# Reading the interface of a minibinder for a TIGR01244 family phosphatase

The target is a TIGR01244 family phosphatase from Gammaproteobacteria.

Target sequence: MSNKINIFKISNDYSVAEQIFPEDLTEIKAAGFLAVICNRPDHEEFSQPTADAIADKCKKLGILFYHIPVLNMPIEDESIIKQHLIVKKSDGPVLAYCRSGQRSTVIWHAGLGNKLQIFDK

Starting binder: QNKYYLTQEEFDAFDKLFDEIKKLSPEYQEIVMQAFFAIFGGIAKGSAESIELAFQILEFDFNLIKKFPRRDQRRAERILRRIEELLKRLRRQQ

Structure prediction before any mutation:
Amino acid sequence: MSNKINIFKISNDYSVAEQIFPEDLTEIKAAGFLAVICNRPDHEEFSQPTADAIADKCKKLGILFYHIPVLNMPIEDESIIKQHLIVKKSDGPVLAYCRSGQRSTVIWHAGLGNKLQIFDK
Amino acid sequence: QNKYYLTQEEFDAFDKLFDEIKKLSPEYQEIVMQAFFAIFGGIAKGSAESIELAFQILEFDFNLIKKFPRRDQRRAERILRRIEELLKRLRRQQ
Repeated sequence: MSNKINIFKISNDYSVAEQIFPEDLTEIKAAGFLAVICNRPDHEEFSQPTADAIADKCKKLGILFYHIPVLNMPIEDESIIKQHLIVKKSDGPVLAYCRSGQRSTVIWHAGLGNKLQIFDK
Repeated sequence: QNKYYLTQEEFDAFDKLFDEIKKLSPEYQEIVMQAFFAIFGGIAKGSAESIELAFQILEFDFNLIKKFPRRDQRRAERILRRIEELLKRLRRQQ
């Protein structure tokens, strides 16, 4: 039946999910997401779609796409800053994903500590 | 305190719990995944208040899974107890 992905809403502007696939993006668009961030490095699993495959479908649907891979803990400050700036500048909700949603959750909350110099509103 | 702290060991432990969640019947996976993400927000923030909130969410989830079929209940309970062990470690570190 339907391959429902588990989307967890963290705020009005930011939600996280496990690995998504190109065929999921029609529903993601319909749900109102304006941007998608992939926090997963390519080639972690054999069956994993590449970030480019997701990006190509996003482009066709008018969804902005960003690839900010998170490899190890702790997450690089530059990645945390970039993630937050994308969300702050978005005119609508952003969906971030990785394998389980875990890295996308951590990178967001790490920025909420407000000790990283996130300069843009 | 101004830097988020999730060690690589903790990250790896939680990443493996995802594999166990996927073994649940599909209709129960969503419930446990939502618990997983909610608790993870508390861990990522690392404050005493957010960790105590994560324990409250976990307690609610222990009660919720009692409605699962017995096989899924046993697996979900093991998952929640692993999360509980990690939360107890983090609380002791404060």

Every structure and binding effect here is a computer prediction, presumably a reasonable guess, but never a measurement.

## The face of the second helix

Ala38 to Asp in the binder gives a likely poorer binder than the baseline, the best design so far. Ala38 rests against the target's Phe8, and with Asp the complex cannot be modelled reliably. A carboxylate probably sits badly against this aromatic ring, where it would give up water for little in return.

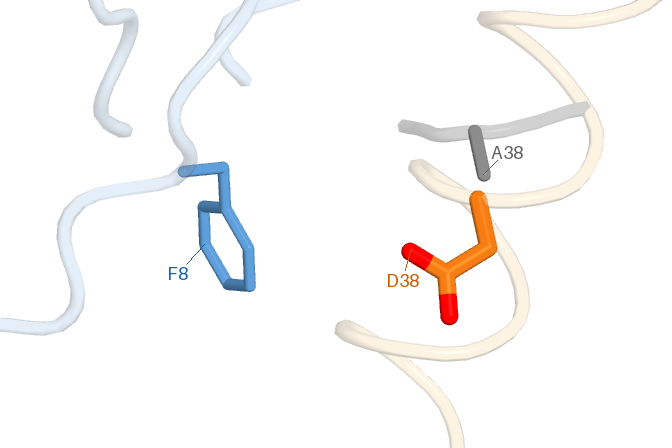
Binder Ala38 to Asp beside target Phe8, with the old side chain gray, the new one orange and target residues blue, as in all close-ups. These views use one predicted model apiece and draw its polar contacts as dashes; the text counts only contacts that most of the models share.

When Phe40 is swapped to Gln, predicted binding improves, and this variant becomes the baseline. Phe40 lies across the target's Gln102, Thr105 and Val106, whereas Gln keeps only Gln102. The binder's Ala44 now reaches Val106, and its Tyr4 leaves it. A slimmer, neutral amide may suit this partly polar patch better than a bulky ring.

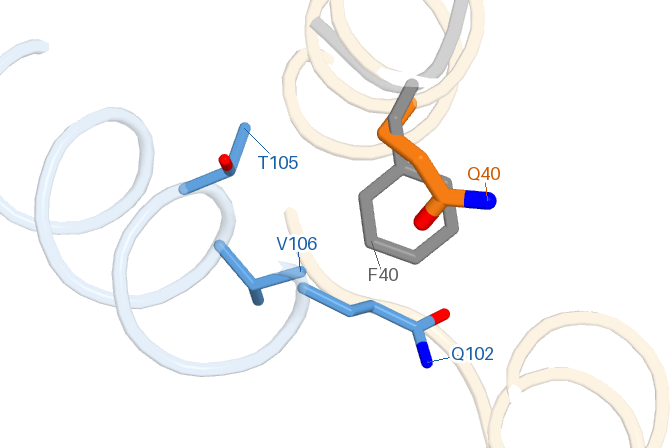
Binder Phe40 to Gln, with target Gln102, Thr105 and Val106.

## Polar residues of the first helix

Gln8 to Asn appears to leave predicted binding about the same, so Gln stays. Both amides hydrogen-bond to the backbone of the target's Met73, and Asn also nestles against that residue. The binder's Asp15 and Gln40 gain hydrogen bonds to target Gln102, while its Phe18 loses touch with target Arg99, changes that may roughly cancel.

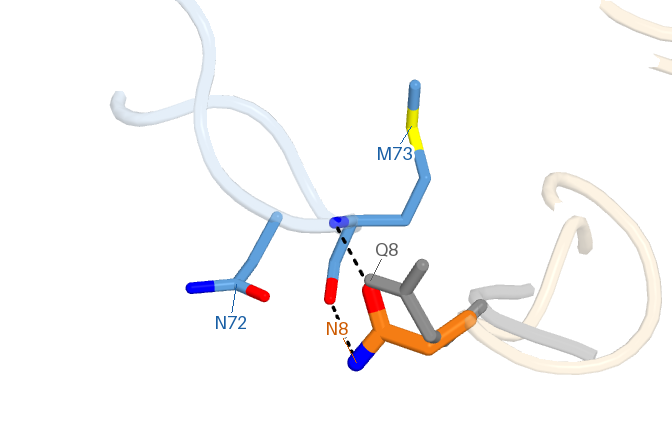
Binder Gln8 to Asn, with target Asn72 and Met73.

With Asp19 swapped to Glu, the variant is likely poorer than the baseline. Either acid forms a salt bridge with the target's Arg99. However, the binder's Asp15 loses its backbone hydrogen bond to that arginine, even as Gln40 gains a bond to target Gln102. The longer acid may hold Arg99 in a less useful position.

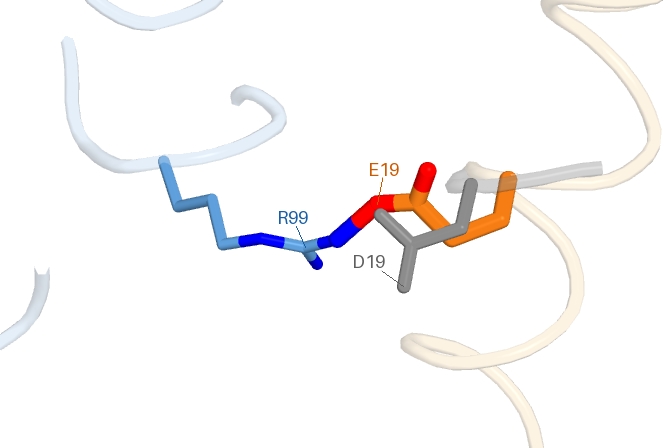
Binder Asp19 to Glu, with target Arg99.

## Around the target's Gln102, Met73 and Phe8

When Phe36 to Ile and Gln40 to Ala are introduced together, predicted binding weakens sharply. Phe36 grazes the target's Ser100, while Ile finds no stable partner. Ala40 only brushes target Gln102, Thr105 and Val106. The binder shifts, and its Phe11 loses both its packing and its backbone hydrogen bond with Gln102. The smaller side chains may leave this region undersupported, though their effects cannot be separated.

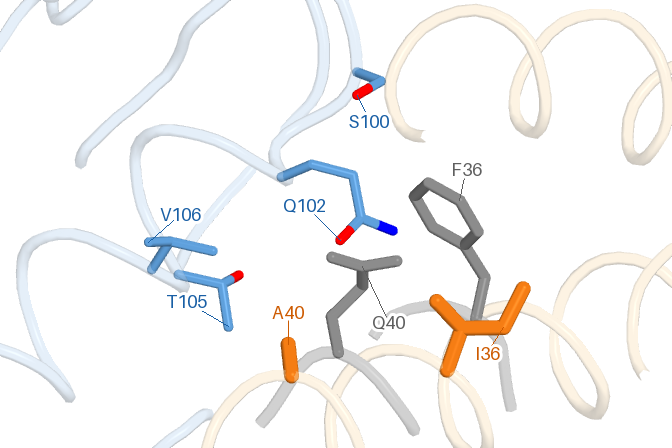
Binder Gln40 to Ala and Phe36 to Ile, with target Ser100, Gln102, Thr105 and Val106.

Pairing Gln8 to Met with Gln34 to Asn appears to impair modelled binding severely. In the baseline, Gln8 hydrogen-bonds to the backbone of target Met73, and Gln34 skims target Ile7 and Phe8. The variant has no trustworthy placement. Met cannot make the amide's bond and Asn has less reach, but either swap could be responsible.

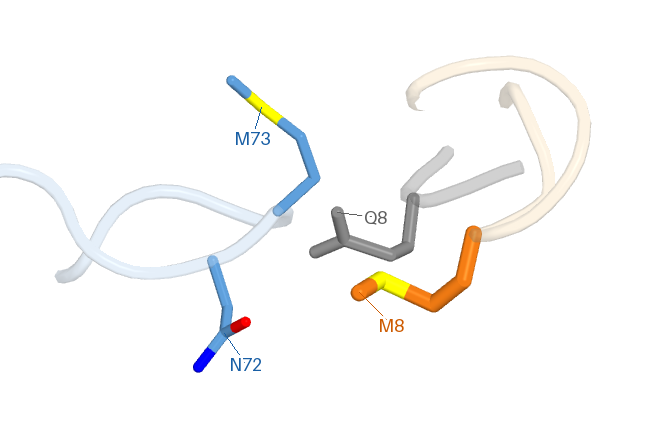
Binder Gln8 to Met, with the variant laid onto the earlier design's pose, near target Asn72 and Met73.

Gln40 to Arg yields what is likely a far poorer binder. Gln40 sits against the target's Gln102, while the Arg variant has no dependable docking. A long, positive side chain may be hard to accommodate here, particularly with target Arg103 nearby.

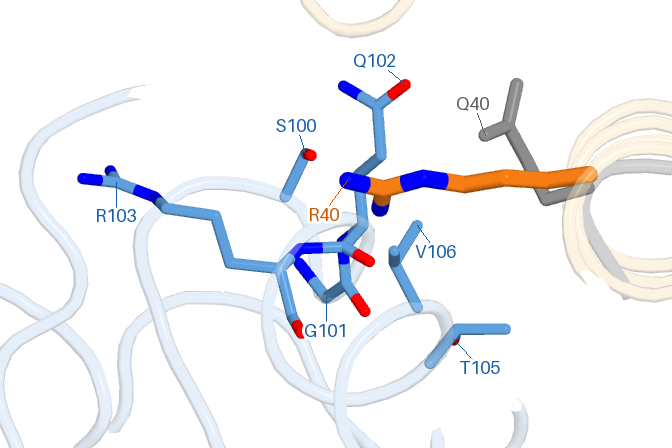
Binder Gln40 to Arg, with the variant laid onto the earlier design's pose, near target Ser100, Gly101, Gln102, Arg103, Thr105 and Val106.

Once Phe37 becomes Ile, computed binding is much weaker. The ring fits among the target's Phe8, Val16, Ser100 and Gly101. With Ile the binder moves and position 37 meets target His109 instead; a new bond from Gln40 to target Gln102 does not compensate. Ile is also hydrophobic, so the site probably needs the ring's size and flat shape.

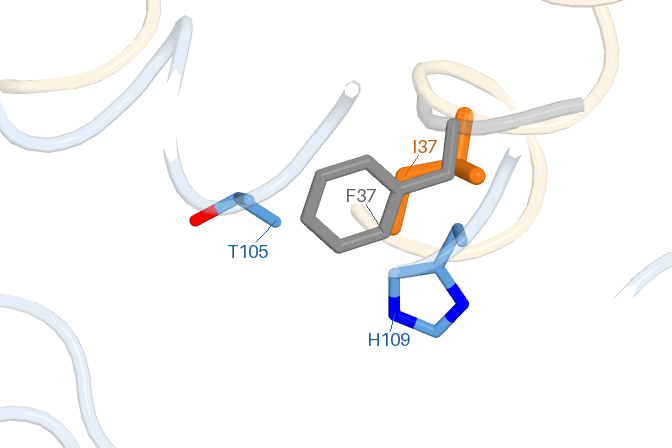
Binder Phe37 to Ile, with the old binder laid onto the new pose, near target Thr105 and His109.

## The rim and the middle of the interface

Glu30 to Asp appears to have little effect on predicted binding, and Glu is retained. Both acids make only glancing contact with the target's Asn6. At such a peripheral position, shortening the side chain while keeping its charge plausibly matters little.

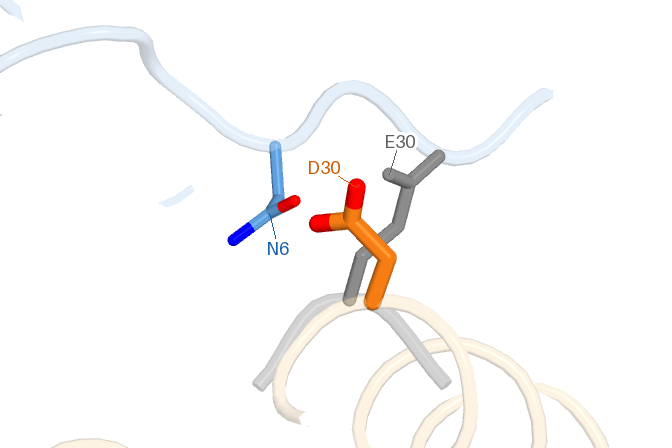
Binder Glu30 to Asp, with target Asn6.

Phe11 to Asn together with Phe18 to Gln makes a likely much poorer binder. Phe11 lies against the target's Met73, Gln102 and Arg103, and its backbone bonds to Gln102. Phe18 covers target Glu18, Arg99 and Ser100. With both replaced, no convincing complex emerges. Small amides probably cannot replace so much packing surface, although neither ring's share is isolated.

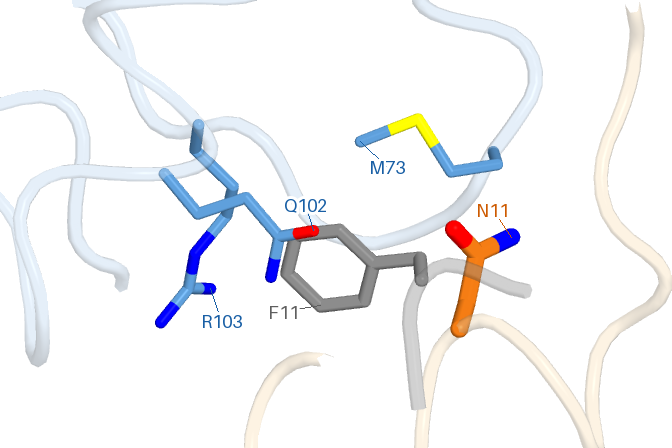
Binder Phe11 to Asn, with the variant laid onto the earlier design's pose, near target Met73, Gln102 and Arg103.

When Tyr5 to Ser and Ala44 to Gly enter the baseline, expected binding drops steeply. Tyr5, on the binder's strand, leans on target Pro74, while Ala44 meets target Val106 and His109. The variant docks differently, with Ser5 just skimming Met73 and Pro74, and Gly44 skimming Pro74. Both swaps remove packing surface, and glycine may also loosen the helix.

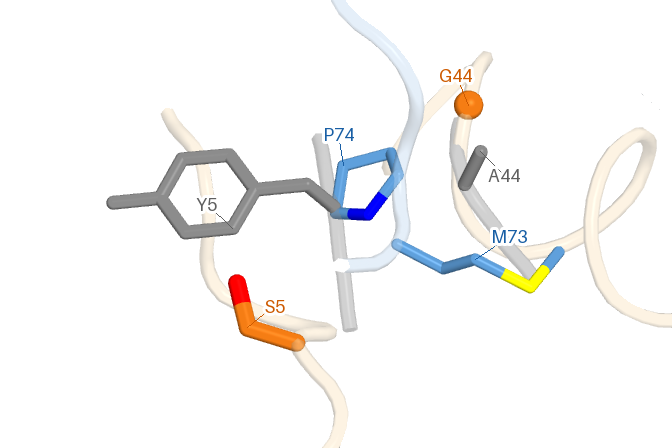
Binder Tyr5 to Ser and Ala44 to Gly, with the old binder laid onto the new pose, near target Met73 and Pro74.

Lys22 to Ser with Met33 to Leu appears to impair predicted binding greatly. Lys22 forms a salt bridge with the target's Glu18, whereas Met33 lightly touches target Asn6 and Ser100. The variant cannot be placed with confidence. Losing the charge pair is a plausible cause, but branched Leu could also disturb the helix's fit.

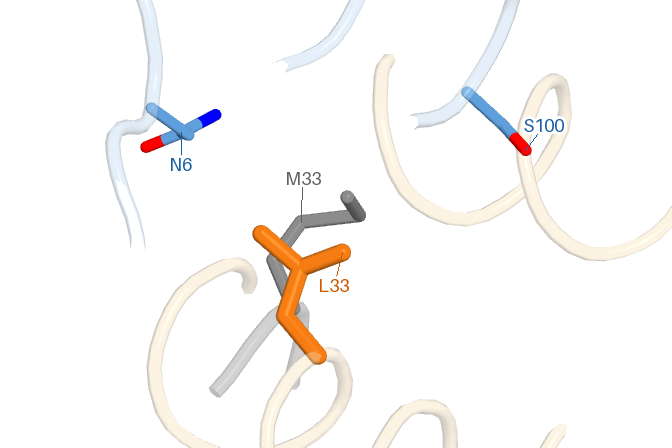
Binder Met33 to Leu, with the variant laid onto the earlier design's pose, near target Asn6 and Ser100.

## The first helix and its neighbouring strand

Gln8 to Leu combined with Phe18 to Tyr gives a likely far better binder, and both swaps pass into the baseline. Leu8 gives up the amide's bond to the backbone of target Met73, instead resting against Met73 and Asp120 and pairing its own backbone with that of Phe119. Tyr18 keeps the ring contacts with target Glu18, Arg99 and Ser100 and adds a hydrogen bond to Glu18, as its hydroxyl allows.

The binder also shifts. Its Tyr4 gains backbone bonds with target Lys115 and Gln117, its Tyr5 settles against Gln117, and its Phe37 leaves target Ser100 and Gly101. This more extensive strand pairing may explain much of the gain, but neither swap can claim it alone.

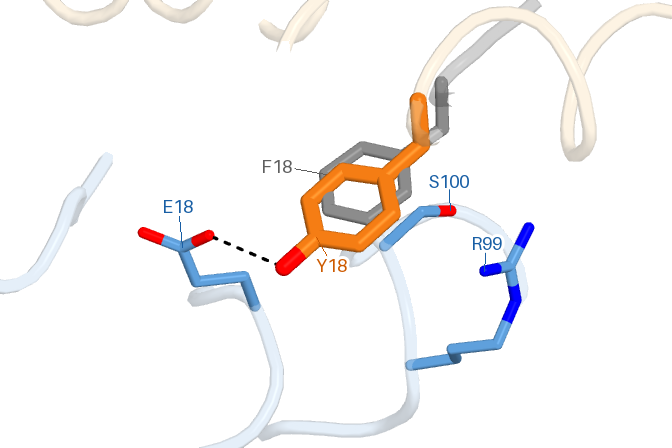
Binder Phe18 to Tyr, with target Glu18, Arg99 and Ser100.

## The second helix near the target's His109

When Gly41 is changed to Asn, predicted binding is essentially unchanged, so Gly stays. Gly41 hardly reaches the target's Thr105 and His109. Asn lies against target Phe8 and Ile10 and hydrogen-bonds to His109, while the binder's Phe37 and Gln40 also pick up contacts. The contacts do not explain why this brings no gain.

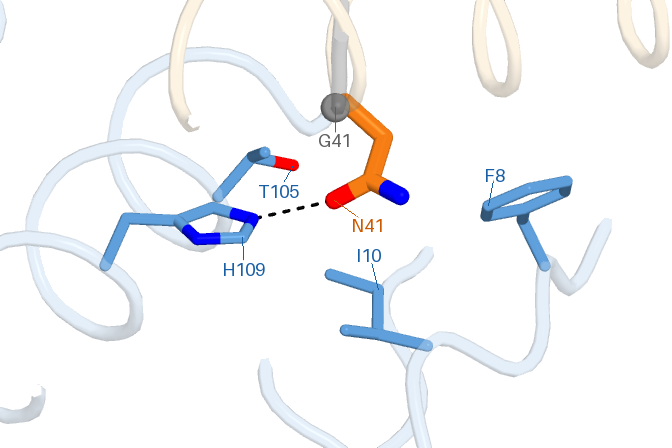
Binder Gly41 to Asn, with target Phe8, Ile10, Thr105 and His109.

Lys45 to Leu appears to impair computed binding badly. Lys45 rests on the target's His109, and Leu keeps that contact while adding target Leu112. But the binder shifts: Tyr4 loses its backbone bonds to target Lys115 and Gln117, and Tyr5 leaves Gln117. New contacts from the binder's Asp15, Met33 and Phe37 do not make up for this. A local hydrophobic gain seems to come at the expense of strand pairing.

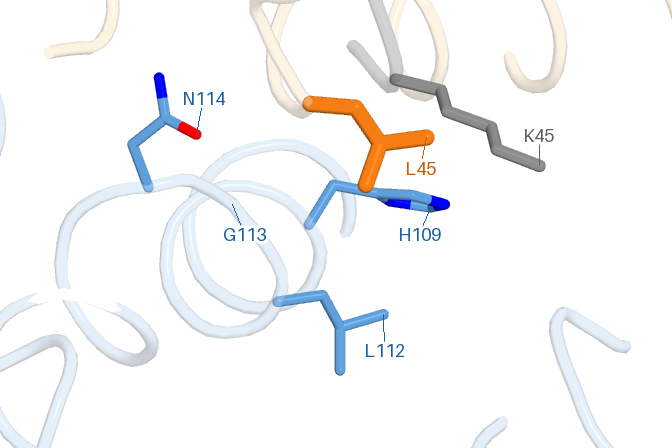
Binder Lys45 to Leu, with target His109, Leu112, Gly113 and Asn114.

## The strand and the helices together

With Tyr4 to Phe and Leu6 to Met, the variant is likely poorer than the baseline. Like Leu, Met6 touches target Leu116 and pairs its backbone with Gln117 and Phe119. Phe4 keeps the backbone bond to Gln117 but loses the one to Lys115. The strand's end may be fraying, through either swap, and relief of a like-charge approach between binder Asp19 and target Glu45 does not offset the loss.

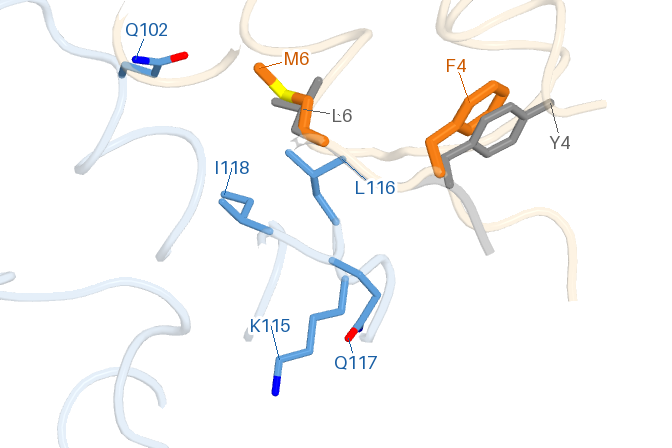
Binder Leu6 to Met and Tyr4 to Phe, with target Gln102, Lys115, Leu116, Gln117 and Ile118.

When Gln34 to Lys and Lys45 to Leu are introduced together, modelled binding is greatly weakened. Gln34 hydrogen-bonds to the backbone of target Ile7, while Lys34 has no lasting contact. Leu45 again adds target Leu112 to His109, the binder shifts, and Tyr4 and Tyr5 lose the same strand contacts. Since Leu45 alone produces a large predicted loss, the cost of Lys34 remains unknown.

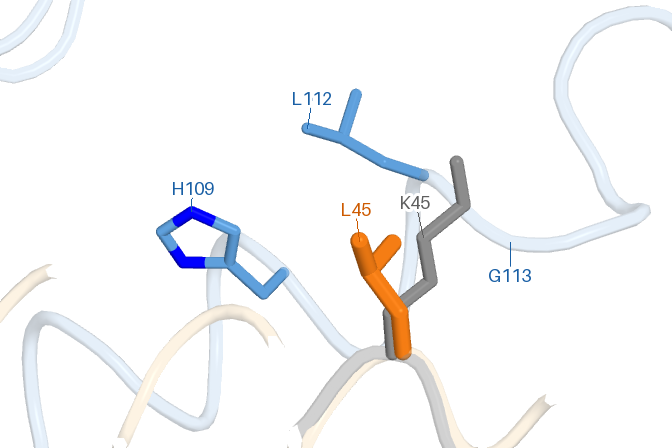
Binder Lys45 to Leu, with the old binder laid onto the new pose, near target His109, Leu112 and Gly113.

Leu8 to Val with Phe37 to Tyr appears to impair predicted binding severely. Val8 only grazes target Met73, losing Leu's contact with Asp120 and the backbone bond with Phe119. Tyr37 keeps target Phe8 and Val16, trades Asn6 and Ala17 for Ser100 and Gly101, and hydrogen-bonds to the backbones of Glu18 and Ser100. The binder's Tyr4 also loses its bond to target Lys115. Weaker strand pairing probably outweighs the new bonds, though the two swaps cannot be judged separately.

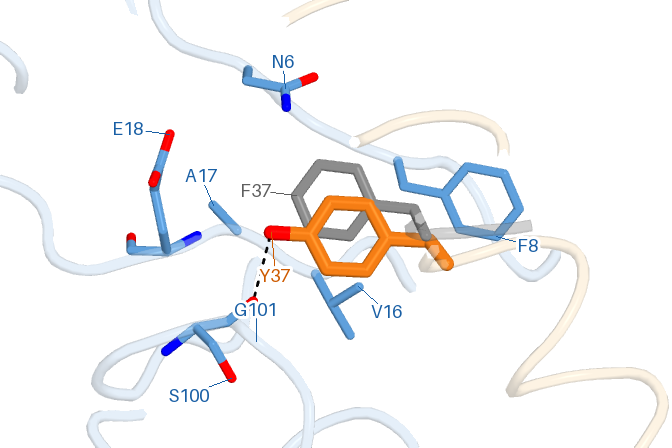
Binder Phe37 to Tyr, with target Asn6, Phe8, Val16, Ala17, Glu18, Ser100 and Gly101.

## What this target wants from a binder

The best design carries Phe40 to Gln, Gln8 to Leu and Phe18 to Tyr. It is predicted to bind far better than the starting binder, with a confidently modelled interface.

Final binder: QNKYYLTLEEFDAFDKLYDEIKKLSPEYQEIVMQAFFAIQGGIAKGSAESIELAFQILEFDFNLIKKFPRRDQRRAERILRRIEELLKRLRRQQ

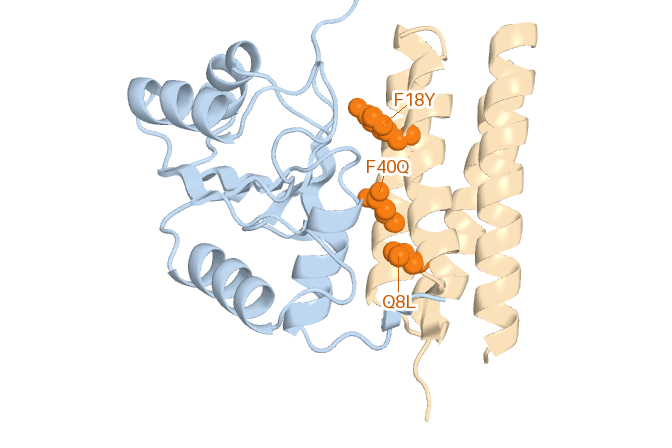
The whole final complex, with the target pale blue, the binder pale orange and the side chains that differ from the start as orange spheres.

The predictions favor a binder whose backbone, at Tyr4, Leu6 and Leu8, pairs with the target from Lys115 to Phe119. Every variant that loses part of this pairing is predicted to bind more weakly, even when it gains contacts elsewhere.

Along the binder's first helix, they favor hydrophobic Leu8 and aromatic Phe11 against target Met73, with Phe11 also meeting Gln102 and Arg103. Tyr18 and positively charged Lys22 engage target Glu18, while the short acids Asp15 and Asp19 hold target Arg99. The evidence for positions 11, 18 and 22, and for Leu8, comes from paired swaps.

On the second helix, they favor the Phe37 ring and small, nonpolar Ala38 against target Phe8, neutral Gln40 beside target Gln102, and Lys45 at target His109. Binder positions 30 and 41 tolerate Asp and Asn, respectively.

The swaps to avoid, by these predictions, are an acid at binder position 38, Arg at 40, Ile at 37, Leu at 45 and the longer Glu at 19. An added local contact seems worthwhile only if the rest of the interface stays in place.